Target: a bacterial polymerase nucleotidyl transferase domain-containing protein.

Target sequence: MTDSKKHEVLVKKELTRILRVIRERYQPLKVILYGSTVTGQINEWSDIDLVVIKNTKRRFYDRIGEVVKLVKPRESLDVLVYTPEEYARLTKESWFVGEEVTKKGKVIYAV

Starting binder: MKQEDLDKLQETAKGIKSKRLKKLMGALIGLLIIVKQNPKMKDDVEKAVNALKDKSADELDEKLVNKALDIISKQ

Modelled complex:
Amino acid sequence: MTDSKKHEVLVKKELTRILRVIRERYQPLKVILYGSTVTGQINEWSDIDLVVIKNTKRRFYDRIGEVVKLVKPRESLDVLVYTPEEYARLTKESWFVGEEVTKKGKVIYAV
Amino acid sequence: MKQEDLDKLQETAKGIKSKRLKKLMGALIGLLIIVKQNPKMKDDVEKAVNALKDKSADELDEKLVNKALDIISKQ
Repeated sequence: MTDSKKHEVLVKKELTRILRVIRERYQPLKVILYGSTVTGQINEWSDIDLVVIKNTKRRFYDRIGEVVKLVKPRESLDVLVYTPEEYARLTKESWFVGEEVTKKGKVIYAV
Repeated sequence: MKQEDLDKLQETAKGIKSKRLKKLMGALIGLLIIVKQNPKMKDDVEKAVNALKDKSADELDEKLVNKALDIISKQ
């Protein structure tokens, strides 16, 4: 059995746990998974990449810290938190958000 | 930052071969767009970009982050 396959199992378990915590304790409008976890190219160095859509007045910096505190990730996690207005704009104006997140990503939770 | 400069930056980022660098650049460009549309968020976004610098894996990552900080500071 390869180390890459063992890591894939751990990443998928961690994603399930993270999503449960986010749904129950953060209560966002939407969670989008993107990057290598979506494409199935998971290896020993793969991150879990999430975009979280939440109605919030918190400062951008503080939103990320809040999610990380709730989740307490056990694997490498990259998370960005946008308001719906920010996300709508980025989908239109950012090639990366439009292509890699909105188009190629997978909505794993939505209200 | 002028829209044409942002468009050029995005075209450059599309050509990045490294998935890690492309992802980092995508995150930085998103933050630049947010500041451009809402200058009141400048300090907030600078703190977020500085946090990326602290997590940087190598010297190239730090150079990209420092460029983004410089652009944001001039907004």

All structures and outcomes here are computed predictions, and nothing was measured.

What does K19R+A48S do to the starting binder?

Prediction: Computed binding is about level. The binder's K19 hydrogen-bonds to target Q41, whereas R19 only grazes target S36. Serine 48 keeps alanine's contact with target F60 and adds a hydrogen bond to the neighbouring Y61 backbone, so gain and loss may cancel. The starting binder remains the template, the best design so far and the basis for the next.

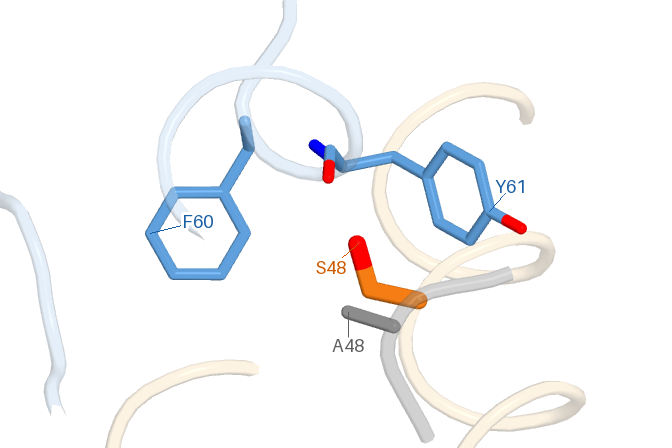
A48S beside target F60 and Y61, with the old side chain gray, the new one orange and target residues blue. In every panel, a dashed line is a polar contact in that particular model; the text counts only contacts that most of the models share.

What follows from G15K in helix 1?

Prediction: The modelled interaction hardly changes, and the template stays. Small contact shifts occur elsewhere, but neither glycine nor lysine here steadily engages the target.

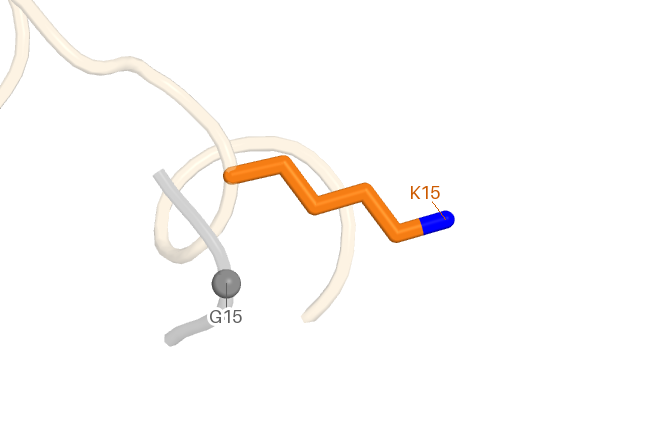
G15K, with no target residue close enough to draw.

How does the loop mutation K55Y fare?

Prediction: Computed binding goes up sharply, making this design the template. Lysine's salt bridge to target D78 disappears, and tyrosine finds no steady partner. Binder I34 gains contact with target E86, D44 loses contacts with target R59 and the Y61 backbone, and binder K47 no longer sits near the like-charged R59. Reduced repulsion may help, but the contacts do not readily explain so large a gain.

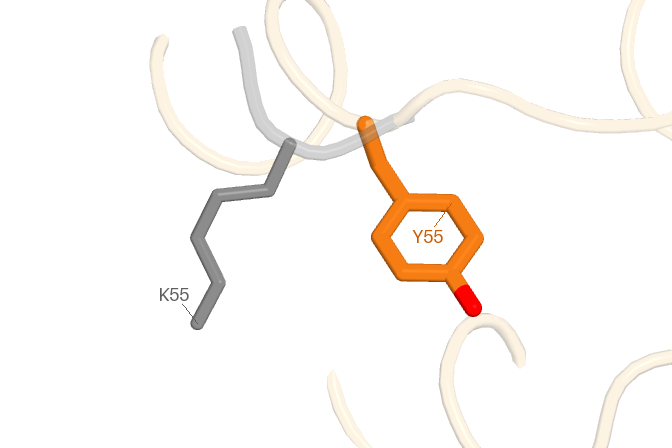
K55Y, with the old binder laid onto the new pose and no target residue near enough to show.

What happens with A13T+K14G?

Prediction: The modelled interaction gets much weaker, so both mutations are dropped. Threonine rests against target W95 as alanine did, but glycine loses lysine's contact with that ring. Both new residues also favor helices less, which could unsettle helix 1, though their effects are not separated.

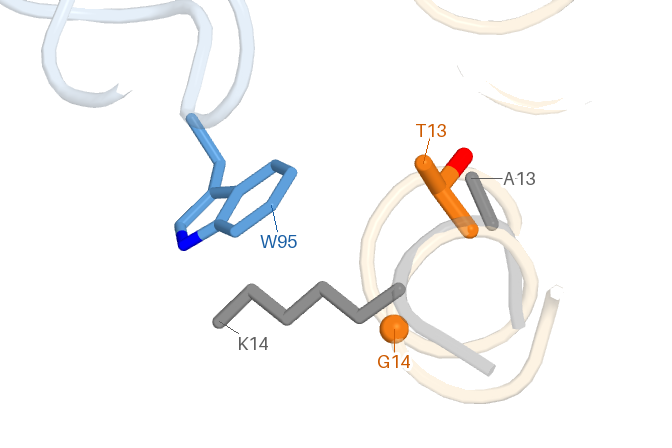
A13T+K14G next to target W95.

Does A27K in helix 2 alter the interaction?

Prediction: Computed binding holds roughly steady. Alanine touches target L80, and the longer lysine also reaches F60, while binder D44 gains a salt bridge to target R59. These additions bring no clear benefit, and the template keeps A27.

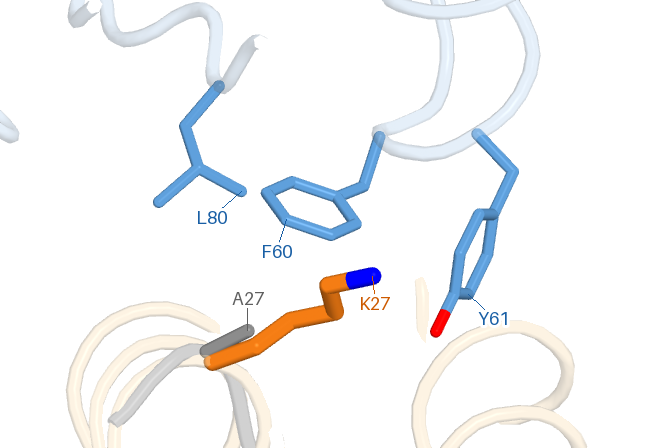
A27K among target F60, Y61 and L80.

What is the effect of R20D+Q37W?

Prediction: Computed binding falls steeply, and the pair is discarded. In helix 2, arginine's salt bridge to target D78 gives way to an aspartate near the similarly negative D47. In the loop, tryptophan keeps glutamine's contact with target R89 and adds E93. Charge repulsion is a plausible cause, but the bulky tryptophan may contribute.

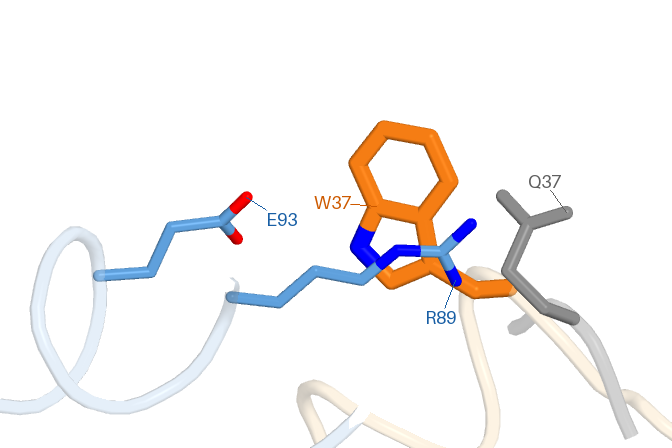
Q37W beside target R89 and E93.

How does K22R+K67E compare with the template?

Prediction: The two are about equal in modelled strength, so the template stands. Arginine 22 preserves the contact with target W95 and adds a salt bridge to E100, while binder Q37 loses touch with target R89. Position 67, in helix 4, has no steady target contact in either form.

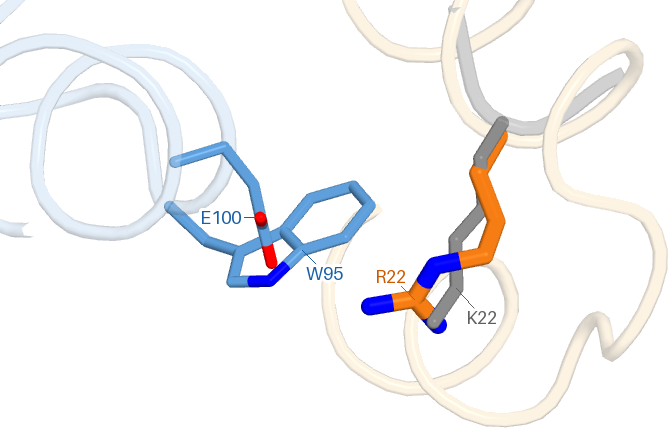
K22R with target W95 and E100.

What comes of M41V+D44E in helix 3?

Prediction: There is little change in computed binding, and neither mutation is kept. M41 only skims the target, whereas D44 lies against target F60 and Y61 and hydrogen-bonds to the F60 backbone. Neither replacement holds a steady contact, suggesting that those interactions are dispensable.

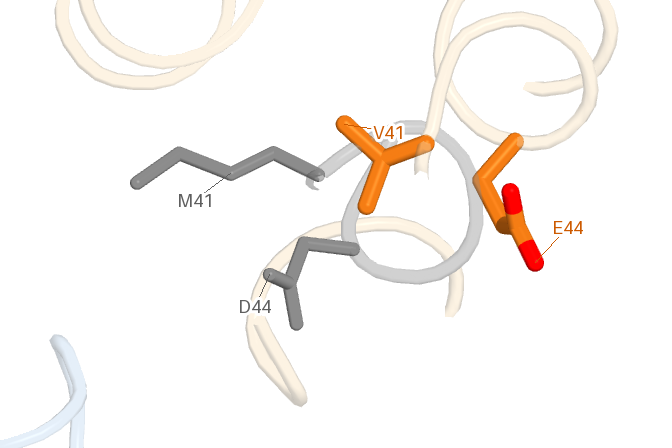
M41V+D44E, with the old binder laid onto the new pose and no target residue in drawing range.

What does Q10W do in helix 1?

Prediction: The modelled interaction becomes far weaker, so Q10 stays. Glutamine hydrogen-bonds to the backbone of target E93 and W95. With tryptophan, the binder cannot be placed reliably, perhaps because a large ring cannot reproduce the amide's bonds.

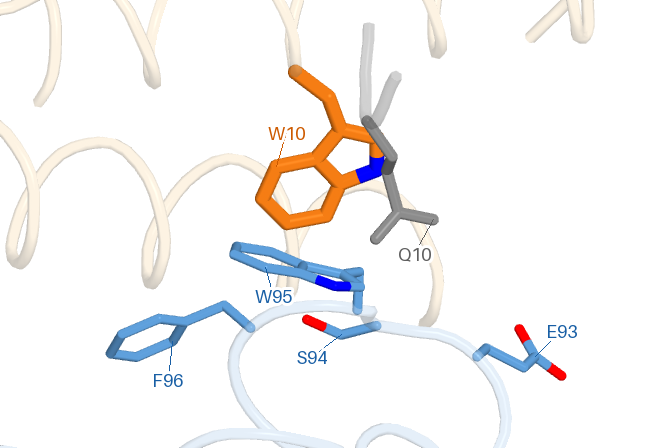
Q10W near target E93, S94, W95 and F96.

Where does A13L+Q37D take the design?

Prediction: Computed binding goes up, and both mutations enter the template. Leucine extends alanine's contact with target W95 to F96, a sensible match for two aromatic rings. Aspartate turns glutamine's simple contact with target R89 into a salt bridge. Binder K22 also shifts from W95 to F96, and the backbone of binder I33 gains a hydrogen bond to R89. Either mutation, or both, could account for the gain.

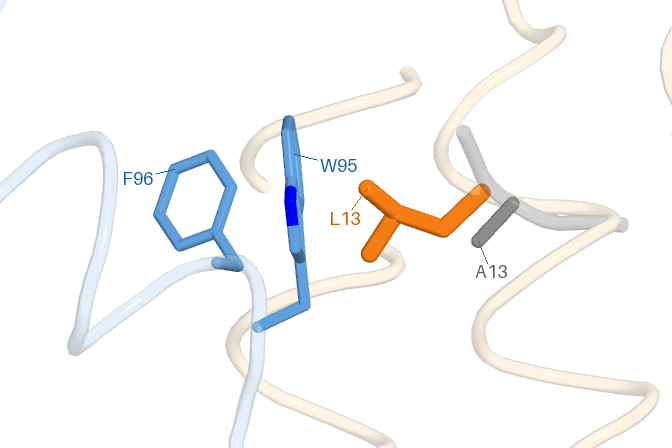
A13L against target W95 and F96.

What is the result of G30Q+D70K?

Prediction: Computed binding goes down a long way, and the template is retained. G30, in helix 2, only brushes target L90, while glutamine presses against L90 and V97 and hydrogen-bonds to Y82. However, binder K22 and K23 lose their packing against target F96, and K23 also against D49. Position 70 loses a faint contact with target Y61. Added bulk at 30 may disturb how the helix sits, though it is not tested alone.

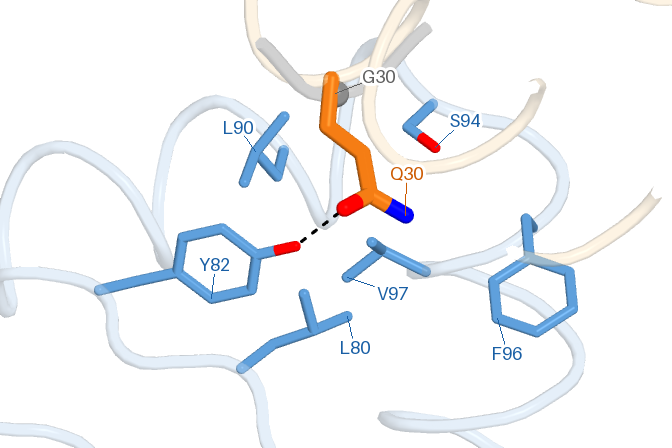
G30Q among target L80, Y82, L90, F96 and V97.

How does the binder respond to K22M+D70T?

Prediction: Its modelled interaction is much the same, and neither mutation carries forward. Methionine lies on target F96 as lysine does, suggesting that the charge at 22 matters little. Threonine gives up aspartate's marginal contact with target Y61.

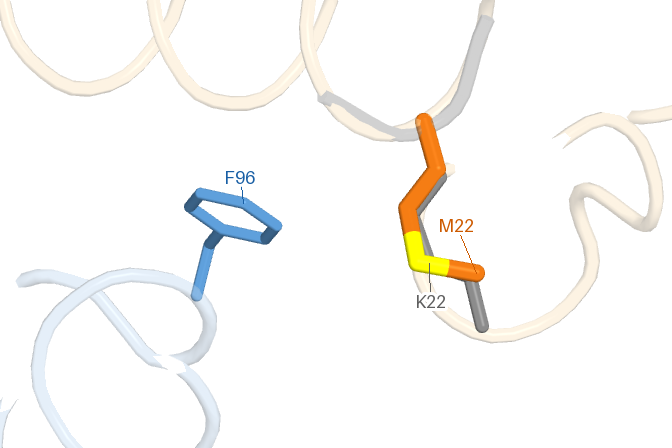
K22M beside target F96.

What happens with I33Y in helix 2?

Prediction: The modelled interaction gets weaker, so I33 stays. Isoleucine nestles among target R89, L90, E93 and S94. Tyrosine keeps the backbone hydrogen bond to R89 and adds one to the E93 backbone, but no longer packs against R89 or S94. Binder K36 also loses its salt bridge to E93. The compact, branched side chain apparently fits better.

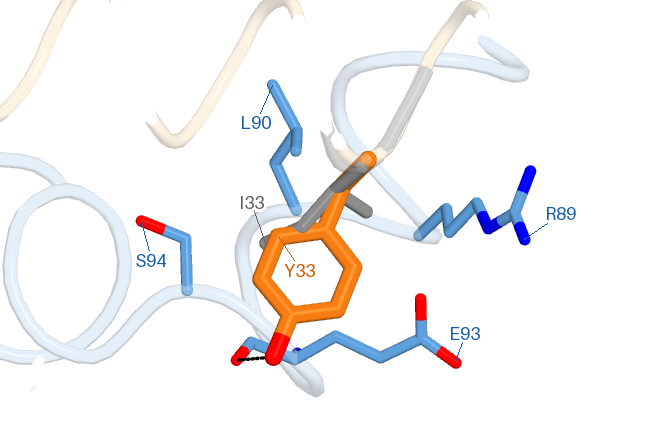
I33Y with target R89, L90, E93 and S94.

What does K19Q+K74E bring?

Prediction: Computed binding scarcely moves, leaving the template as it is. Position 19 loses a glancing contact with target Q41. Near the binder's end, position 74 trades a backbone hydrogen bond to target R59 for a salt bridge, and binder D70 gains a hydrogen bond to target Y61.

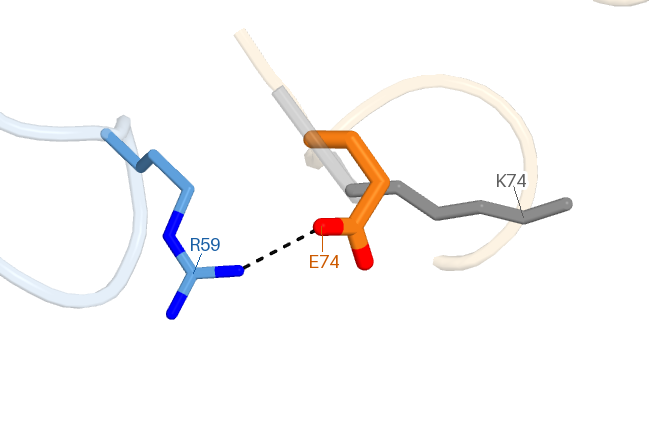
K74E next to target R59.

How does Q10K+D37Q turn out?

Prediction: A large drop in computed binding rules the pair out. The template's Q10 bonds to the backbone of target E93 and W95, and its D37 pairs with target R89. The mutant has no dependable pose, so its contacts are unknown. Losing Q10 may matter most, since earlier templates carry Q37, but this design does not isolate it.

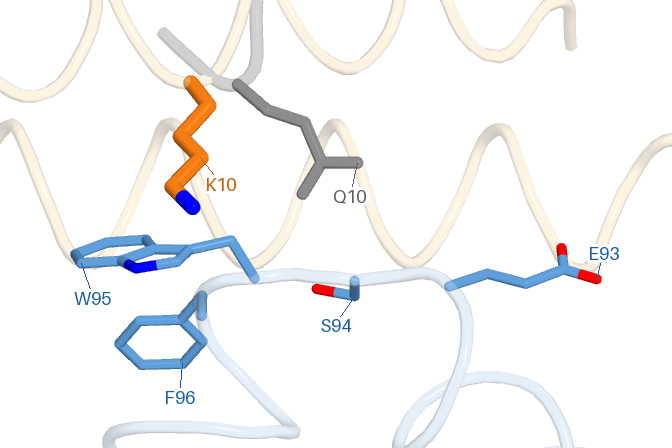
Q10K near target E93, S94, W95 and F96.

And what of Q10E?

Prediction: The modelled interaction weakens, and glutamine is kept. Glutamate touches target W95 and still bonds to its backbone, but loses the bond to E93. It lacks glutamine's hydrogen-bond donor, which may explain the loss. Binder K22 and K23 leave target F96, and K36 loses its salt bridge to target E93. New contacts from binder K40 and D43 around target K57 and R59 seem not to compensate.

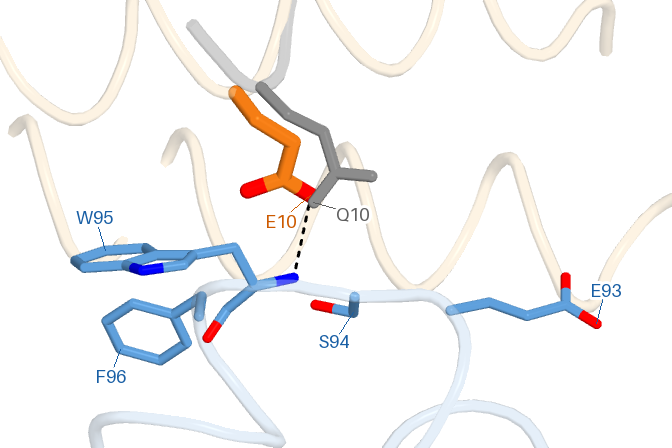
Q10E beside target E93, S94, W95 and F96.

What follows from G26Y+L31V in helix 2?

Prediction: Computed binding goes down markedly, and both mutations are left behind. G26 only grazes target F96, whereas tyrosine lies against W95 and F96. The pose shifts, with binder L13 losing both rings and K22 losing F96. Valine retains leucine's contact with target F60. Tyrosine may crowd out its neighbours, although valine could share the blame.

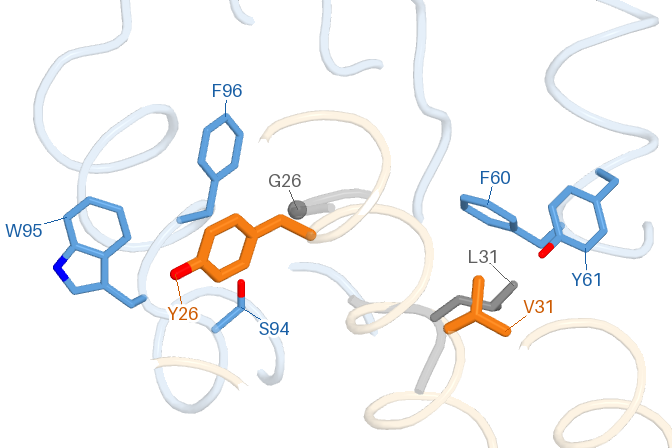
G26Y+L31V with target F60, Y61, S94, W95 and F96.

What is the effect of L69F in helix 4?

Prediction: The modelled interaction is about as strong as before, so L69 stays. Phenylalanine settles against target F60 and Y61, which leucine hardly reaches, without a clear advantage.

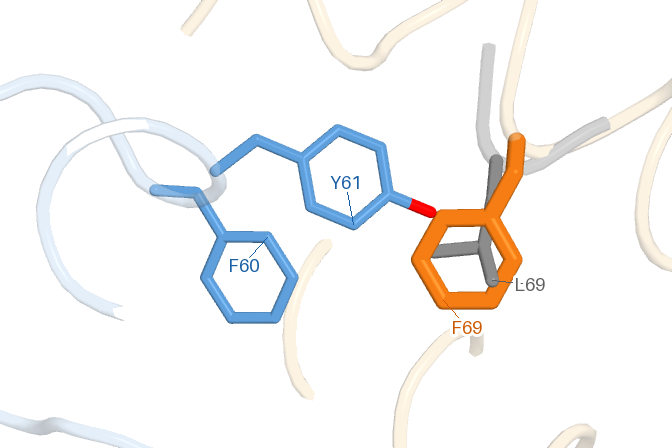
L69F beside target F60 and Y61.

The best design overall carries A13L+Q37D+K55Y, with a confidently modelled interface and far stronger computed binding than the starting binder.

Final binder: MKQEDLDKLQETLKGIKSKRLKKLMGALIGLLIIVKDNPKMKDDVEKAVNALKDYSADELDEKLVNKALDIISKQ

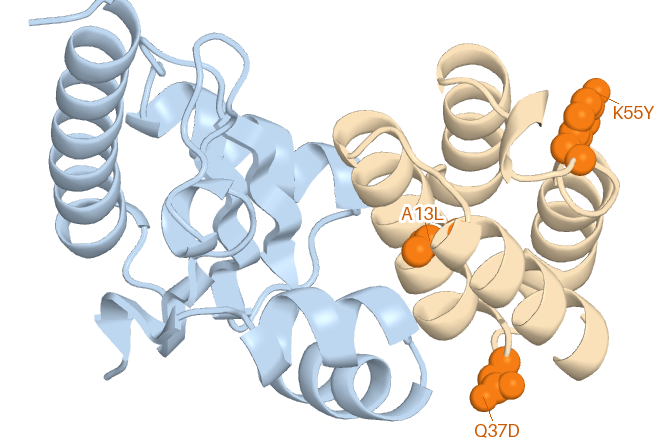
The final complex, with the target pale blue, the binder pale orange and the side chains of A13L+Q37D+K55Y as orange spheres.

The predictions favor a binder that engages the target from E93 to F96. Binder position 10 prefers glutamine, bonding to the backbone there, while L13, K14 and a long side chain at 22 cover the target's W95 and F96 rings. Along binder helix 2, positive K23 meets target D47, D49 and D78, and nonpolar A27, L31, I33 and I34 lie across target F60, L80, Y82 and L90. Binder K36 and D37 complement the charges of target E93 and R89. Tyrosine is strongly favored over lysine at 55, for reasons the contacts leave unclear.

The predictions disfavor replacing binder Q10 or putting tyrosine at 33. Paired mutations also caution, less directly, against bulk at glycines 26 and 30, glycine at 14, and a negative charge at 20 beside the target's aspartates. Extra contacts around target R59, F60 and Y61 bring no clear gain in computed binding.